A methionine on a helix, with glutamates lying just before it, is the most distinctive residue of this site on the DUF2969 domain-containing protein from Lactococcus. The binder is a nanobody (VHH) of 121 residues. All structures and binding outcomes here come from computer modelling, not measurement.

Target sequence: MSKKKDTELEIIDTADGAVIKSGKKTIAEIKEKSGNFVIVFSGKEIATVTSFEAALEEAIMAYNLSI

Starting nanobody: DVQLVESGGGLVQAGGSLRLSCAASGFISSVNPMYWGRQAPGKGREWVSDISSDGSYIYYASSVKGRFTISRDNAKNTLYLQMNNLKPEDTALYYCVKVVRITRNLLKEVWGQGTQVTVSS

Predicted complex (target, then binder):
């Protein structure tokens, strides 16, 4: 029987932004700083963007590489 | 709900070209990046290329860069992969994936069933 990757990701609000989870695992964090949004993936700041939706997109595109 | 249907696969000789299509239907959100992946027999899944919602950011795996071109037509809700100079190692099931925000707190990956590409030497 083969293991399938989880097809749903949760967005959980935090005091300064959000975390993106696959099950119990945090895959990315989005932190609001000075009106911008910083995406942290695997402990590294990978991008800074000007809207939350753009930050979600960057997080998702970074996550796609982990398949 | 979102559905993805790939087409355009087939048998081709090395050096040849194919163009894959992925027709998407159903719910559309402002956050909907898409990508192509592939899986060869006996190997794990491999990311091939992804494209942002508005097409402004495009990335390729090093194994296909310069040979493959991803594009999307948002008016037709369709994703494309132009594959040139195909090699036997490109043989795989090619599938498209769309990530959509279905609620304030939920993102969902929707997968197509795939289209087979076979490159003979």

Numbering is sequential along each chain and follows no antibody scheme. The methionine is target M61, on a helical face that also carries E53, L56, E57, E58, I60, N64 and L65. The nanobody covers this face mainly with CDR1, CDR2 and framework residue W47, while CDR3 pairs its backbone with a target strand at T7, L9 and I11. Each candidate is built on the running best and compared with it, beginning with the starting design.

## Candidate 1: Y57R

With Y57R in CDR2, predicted affinity rises. The tyrosine only grazes target M61, whereas the arginine forms salt bridges with target E57 and E58 and lies against E58. The likely benefit is that a long, positive side chain now reaches an acidic stretch of the helix. Y57R is carried forward.

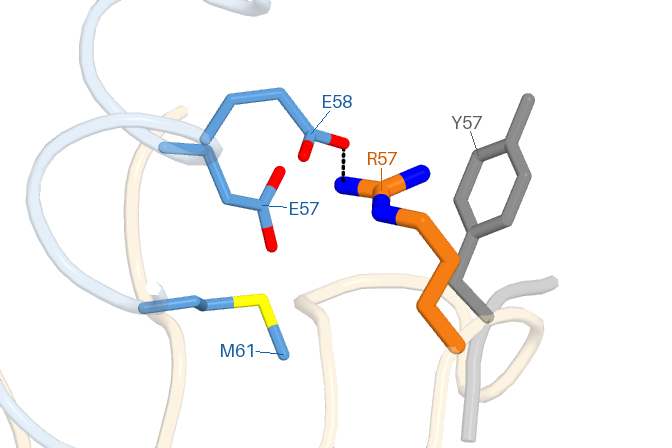
Y57R near target E57, E58 and M61, with the old side chain gray, the new one orange and target residues blue. Only one of the repeated predictions is pictured each time, with dashes for its possible hydrogen bonds; some don't hold up in repeat predictions, and the text doesn't count them.

## Candidate 2: Y35Q, Y59M, K108R

Combining Y35Q in CDR1, Y59M in CDR2 and K108R in CDR3 leaves predicted binding unchanged. Q35 stays against target N64 and adds a hydrogen bond to its backbone. M59 keeps the tyrosine's contact with target L65 but not M61. Where K108 only brushes target T7, R108 meets D6 and forms a salt bridge with E8. Binder R57, meanwhile, loses its bridge to E57. Gains and losses may cancel, and none of these substitutions is kept.

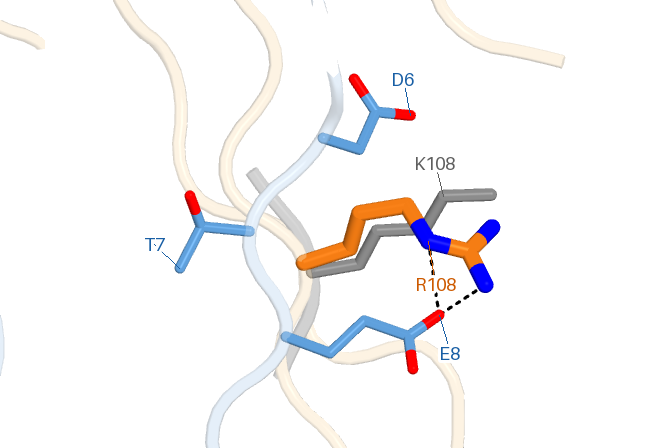
K108R beside target D6, T7 and E8.

## Candidate 3: S52W

S52W in CDR2 is expected neither to help nor to hurt. The serine touches target M61, and the tryptophan spreads over A54, E57, E58 and M61. Binder Y59 gains a hydrogen bond to target E58, and binder W111 reaches target K4. In exchange, binder V31 and P33 lose contact with E57 and M61 respectively, and R57 loses its bridge to E57. The large ring seems to redistribute contacts for no net benefit, so S52 stays.

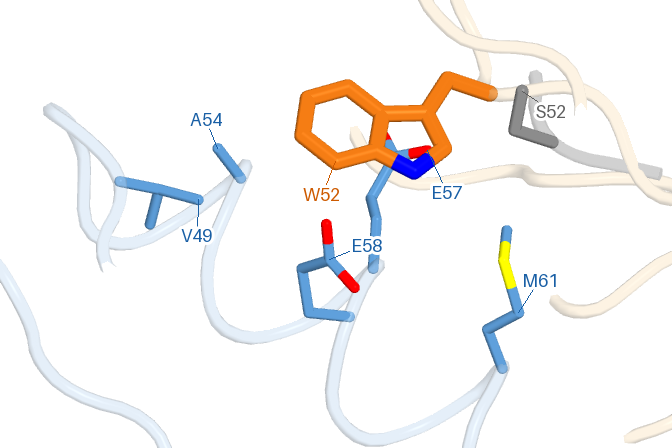
S52W with target V49, A54, E57, E58 and M61.

## Candidate 4: S30A, S52Y, S53D

Predicted affinity falls when S30A in CDR1 joins S52Y and S53D in CDR2. Position 30 stays at the fringe of target E53, and Y52 keeps the M61 contact while hydrogen bonding to E58. S53 holds target E57 through backbone and side-chain hydrogen bonds, but D53 loses these and sets a negative charge beside that glutamate. Binder R57 also loses its bridge to E57 and its packing against E58. Charge repulsion is a plausible cause, though S53D is not tested alone. The running best stands.

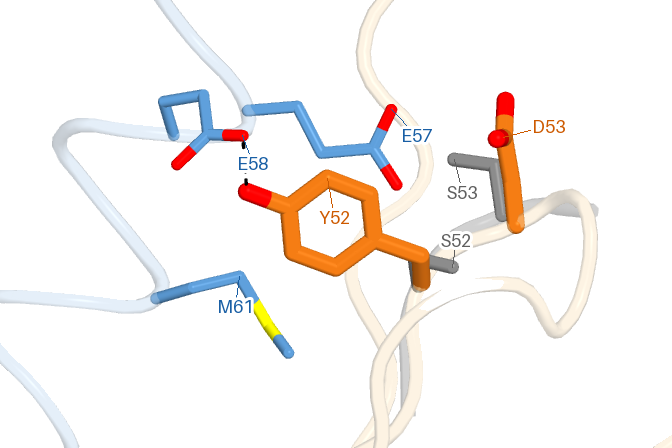
S52Y and S53D near target E57, E58 and M61.

## Candidate 5: S30R

Predicted binding is unchanged by S30R in CDR1. The serine hardly reaches target E53, while the arginine rests against it and forms a salt bridge. An ion pair at the rim of an interface may only repay the cost of shedding water and ordering a flexible side chain. S30 is retained.

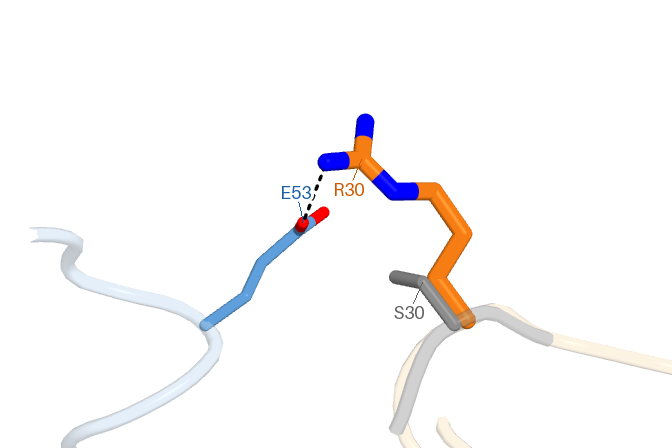
S30R next to target E53.

## Candidate 6: K108L

K108L in CDR3 leaves predicted affinity level. The lysine skims target T7, and the leucine is just as loosely placed near D6, T7 and E8. These polar residues probably offer a hydrophobic side chain little to bury against. The substitution is dropped.

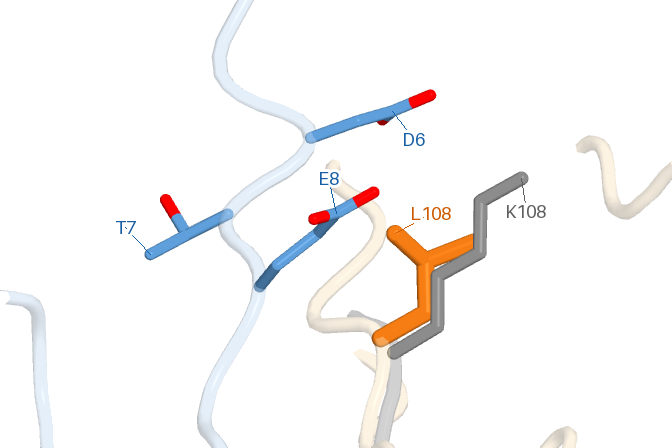
K108L alongside target D6, T7 and E8.

## Candidate 7: R104S

After R104S in CDR3, predicted binding is about the same. The arginine's salt bridge with target D13 disappears, leaving a serine in faint contact with I11, and binder V31 slips off target E57. The D13 bridge therefore appears to contribute little. The running best keeps R104.

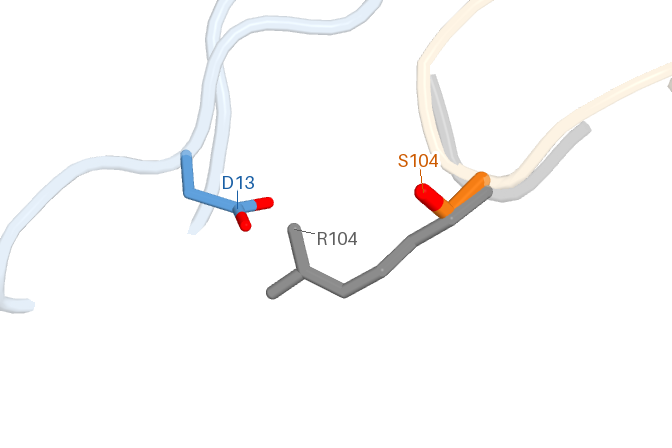
R104S and target D13.

## Candidate 8: V31F

V31F in CDR1 improves predicted binding. The valine contacts target E53, L56 and E57, and the phenylalanine keeps these while extending to I60. Binder Y59 gains a hydrogen bond to target E58 and binder R101 a salt bridge with E53, although P33 loses I60 and M61, and S52 loses M61. The ring probably covers the hydrophobic patch at L56 and I60 more fully. V31F joins Y57R in the running best.

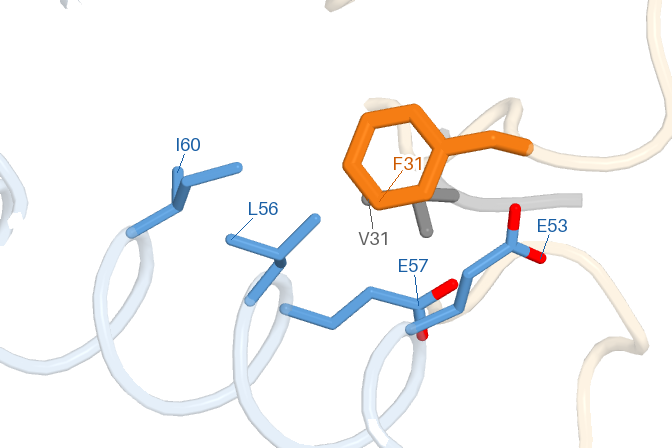
V31F with target E53, L56, E57 and I60.

## Candidate 9: N105T

N105T in CDR3 is expected to hurt binding. Both residues pair backbone to backbone with target I11, but only the asparagine also hydrogen bonds to the I11 backbone through its side chain. Threonine is shorter and branched, and the loss of that bond is the likely explanation. N105 stays.

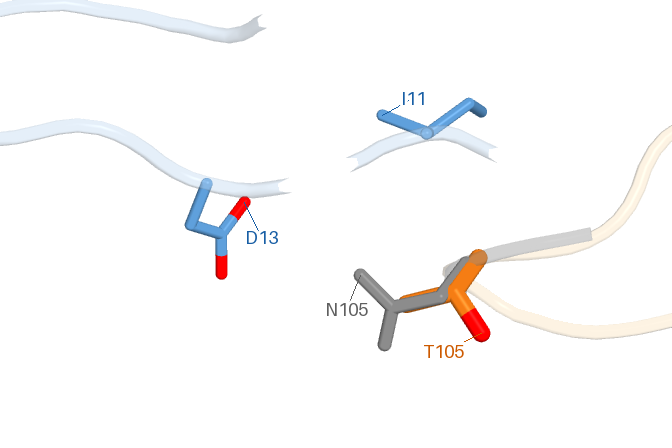
N105T near target I11 and D13.

## Candidate 10: F31V, R57Y, T103N

With the reversions F31V and R57Y, plus T103N in CDR3, predicted affinity falls. V31 reaches target E53 and L56 but no longer E57 or I60. Y57 trades the salt bridge with target E58 for glancing contact with E58 and M61. Neither residue at position 103 makes lasting contact with the target, so undoing the earlier gains probably accounts for the drop. The running best keeps F31 and R57.

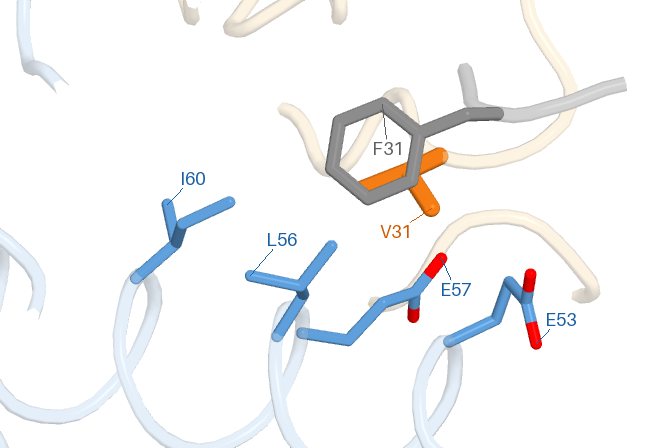
F31V beside target E53, L56, E57 and I60.

## Candidate 11: P33L, R101L, I102V

With P33L in CDR1, plus R101L and I102V in CDR3, predicted affinity rises. In the running best P33 touches only target E57, whereas L33 spans E57, I60 and M61. L101 gives up the arginine's salt bridge with target E53 but stays on L56, and position 102 has no stable target contact either way. Binder S30 gains a hydrogen bond to E53 and S52 returns to M61, while Y35 leaves N64 and V99 leaves I60.

Better hydrophobic coverage of the helix is a reasonable reading, but no single substitution can take the credit. All three are carried forward.

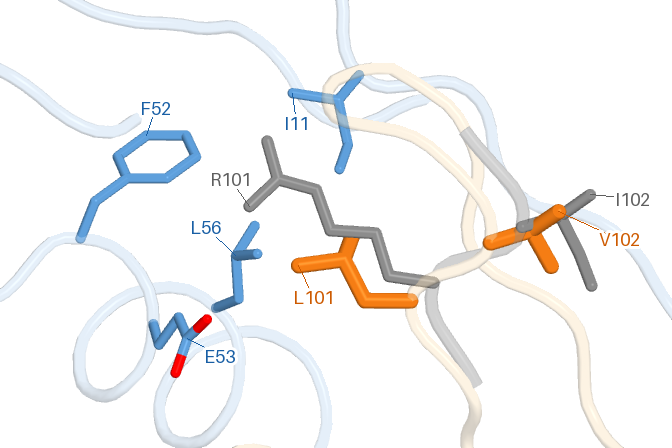
R101L and I102V with target I11, F52, E53 and L56.

## Candidate 12: I58T

I58T in CDR2 makes no appreciable difference to predicted binding. The isoleucine has only marginal contact with target M61, and the threonine has no persistent target contact, so there seems to be little at stake here. I58 remains.

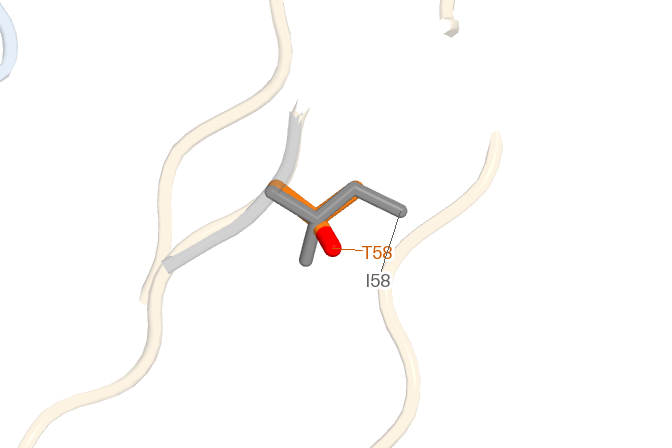
I58T, with no target residue close enough to be drawn.

## Candidate 13: L33Y

Predicted binding is reduced by L33Y in CDR1. The tyrosine keeps the leucine's contacts with target E57, I60 and M61 and adds a hydrogen bond to N64, so the contacts do not explain the result. One possibility is that a rigid ring fits this central position less comfortably than leucine. L33 is kept.

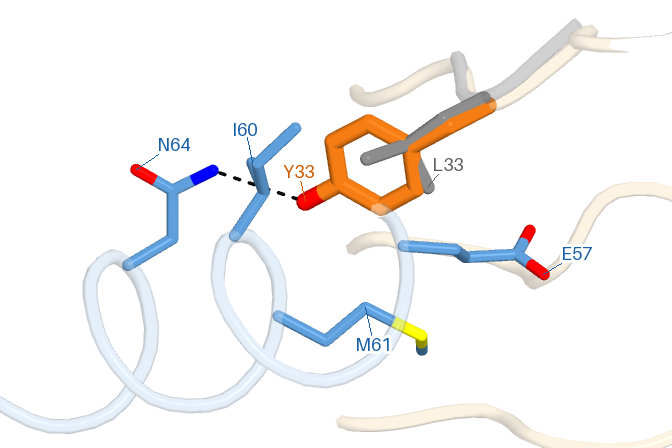
L33Y among target E57, I60, M61 and N64.

## Candidate 14: L33Q, Y59F, K108N

Together, L33Q in CDR1, Y59F in CDR2 and K108N in CDR3 lower predicted affinity. Q33 meets the same target residues as the leucine but brings a polar amide to I60 and M61. F59 holds target M61 and loses L65, and N108 retains only a trace of the lysine's contact with E8. Nearby, binder S52 leaves M61, R57 shifts its packing from E58 to M61, and Y35 regains N64. Burying a polar group at position 33 may be costly, though the effects cannot be separated. The candidate is set aside.

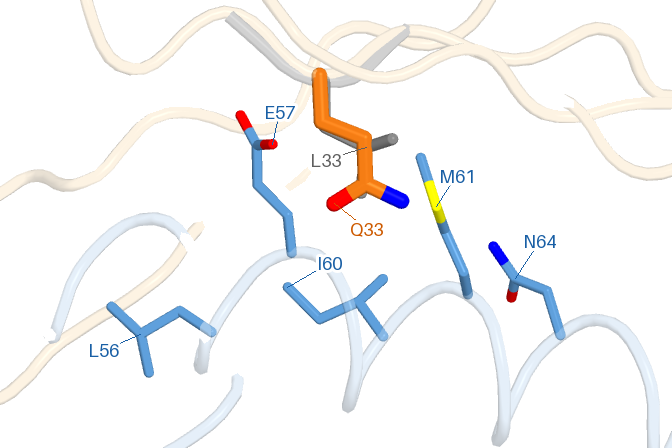
L33Q with target L56, E57, I60, M61 and N64.

## Candidate 15: L107I

Predicted affinity holds steady with L107I in CDR3. Both isomers pair with the backbone of target L9 and nestle against L9, I11 and I60, where the strand meets the helix. This hydrophobic spot apparently accepts either shape. L107 stays in the running best.

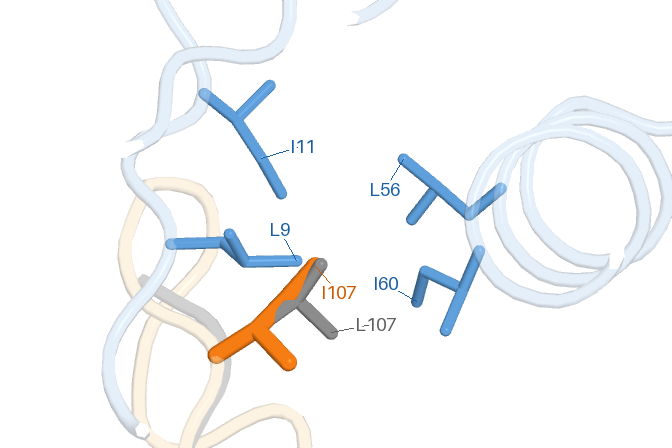
L107I near target L9, I11, L56 and I60.

## Candidate 16: F31H, S53N, L106Y

The set of F31H in CDR1, S53N in CDR2 and L106Y in CDR3 is expected to hurt. F31 lies against target E53, L56 and E57, but the more polar histidine loses L56 and only skims the glutamates. N53 keeps the backbone hydrogen bond to E57 without the serine's side-chain bond. Position 106 moves its contact from target E8 to E10, and binder S30 loses its hydrogen bond to E53. A looser hold on the helix is the likely cause, with each substitution's share unknown. None is kept.

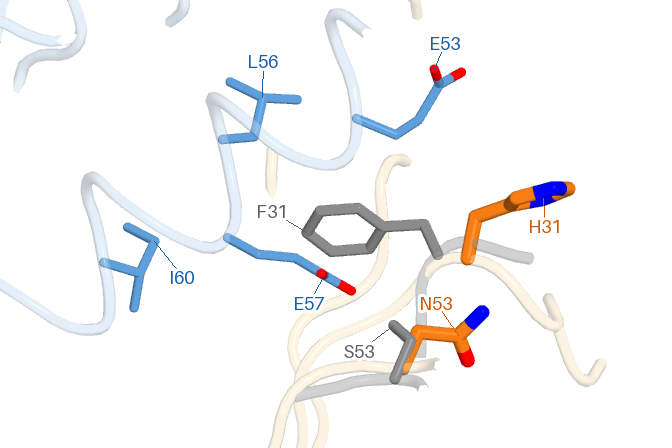
F31H and S53N beside target E53, L56, E57 and I60.

## Candidate 17: D50Q

With D50Q in CDR2, predicted affinity falls sharply. The aspartate touches target M61 and hydrogen bonds to N64. The glutamine does both and also presses against N64, while binder L101 loses contact with target L56. These modest differences do not account for so large a drop. The longer side chain may crowd a closely fitted region, or the aspartate's charge may matter. D50 is retained.

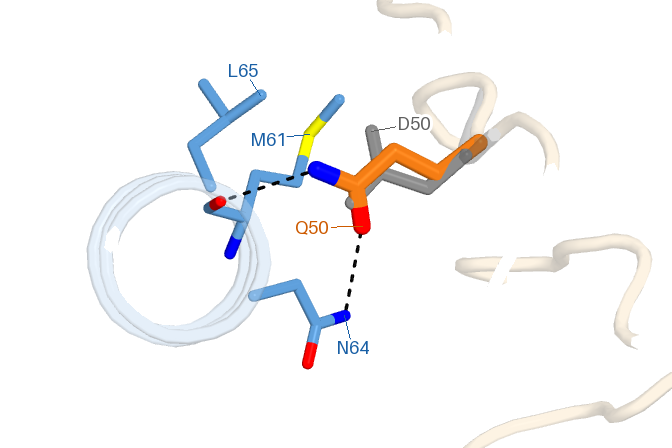
D50Q with target M61, N64 and L65.

## The final design

The overall best is candidate 11, which carries V31F, P33L, Y57R, R101L and I102V. Its predicted binding is greatly improved over the start, and its interface is modelled with moderate confidence.

Final nanobody: DVQLVESGGGLVQAGGSLRLSCAASGFISSFNLMYWGRQAPGKGREWVSDISSDGSRIYYASSVKGRFTISRDNAKNTLYLQMNNLKPEDTALYYCVKVVLVTRNLLKEVWGQGTQVTVSS

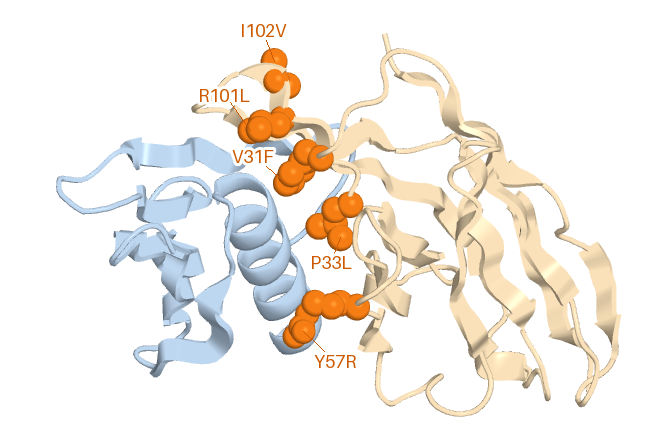
The whole final complex, with the target pale blue, the binder pale orange and the side chains that differ from the start as orange spheres.

## What this target wants from a binder

On the target helix, the predictions favor hydrophobic side chains over L56, I60 and M61. Phenylalanine at binder position 31 helps in its own right. Leucines at 33 and 101 belong to a favorable combination, and leucine is preferred to tyrosine at 33. Around this patch, the models favor well-placed polar partners: arginine at 57 for target E58, serine at 53 for target E57, and aspartate at 50 beside target M61 and N64.

Along the target strand, the favored design keeps the backbone pairing of binder N105, L107 and E109 with target I11, L9 and T7. Asparagine suits 105, where its side chain adds a hydrogen bond, and either leucine or isoleucine serves at 107.

The predictions argue most strongly against glutamine at 50, and also against threonine at 105 and tyrosine at 33. With less certainty, since the evidence comes from combined substitutions, they disfavor an acidic residue at 53 and polar residues at 31 or 33. Extra bulk at 52 and salt bridges from 30, 104 or 108 show no clear predicted benefit, so an added contact is not by itself a reason to keep a substitution.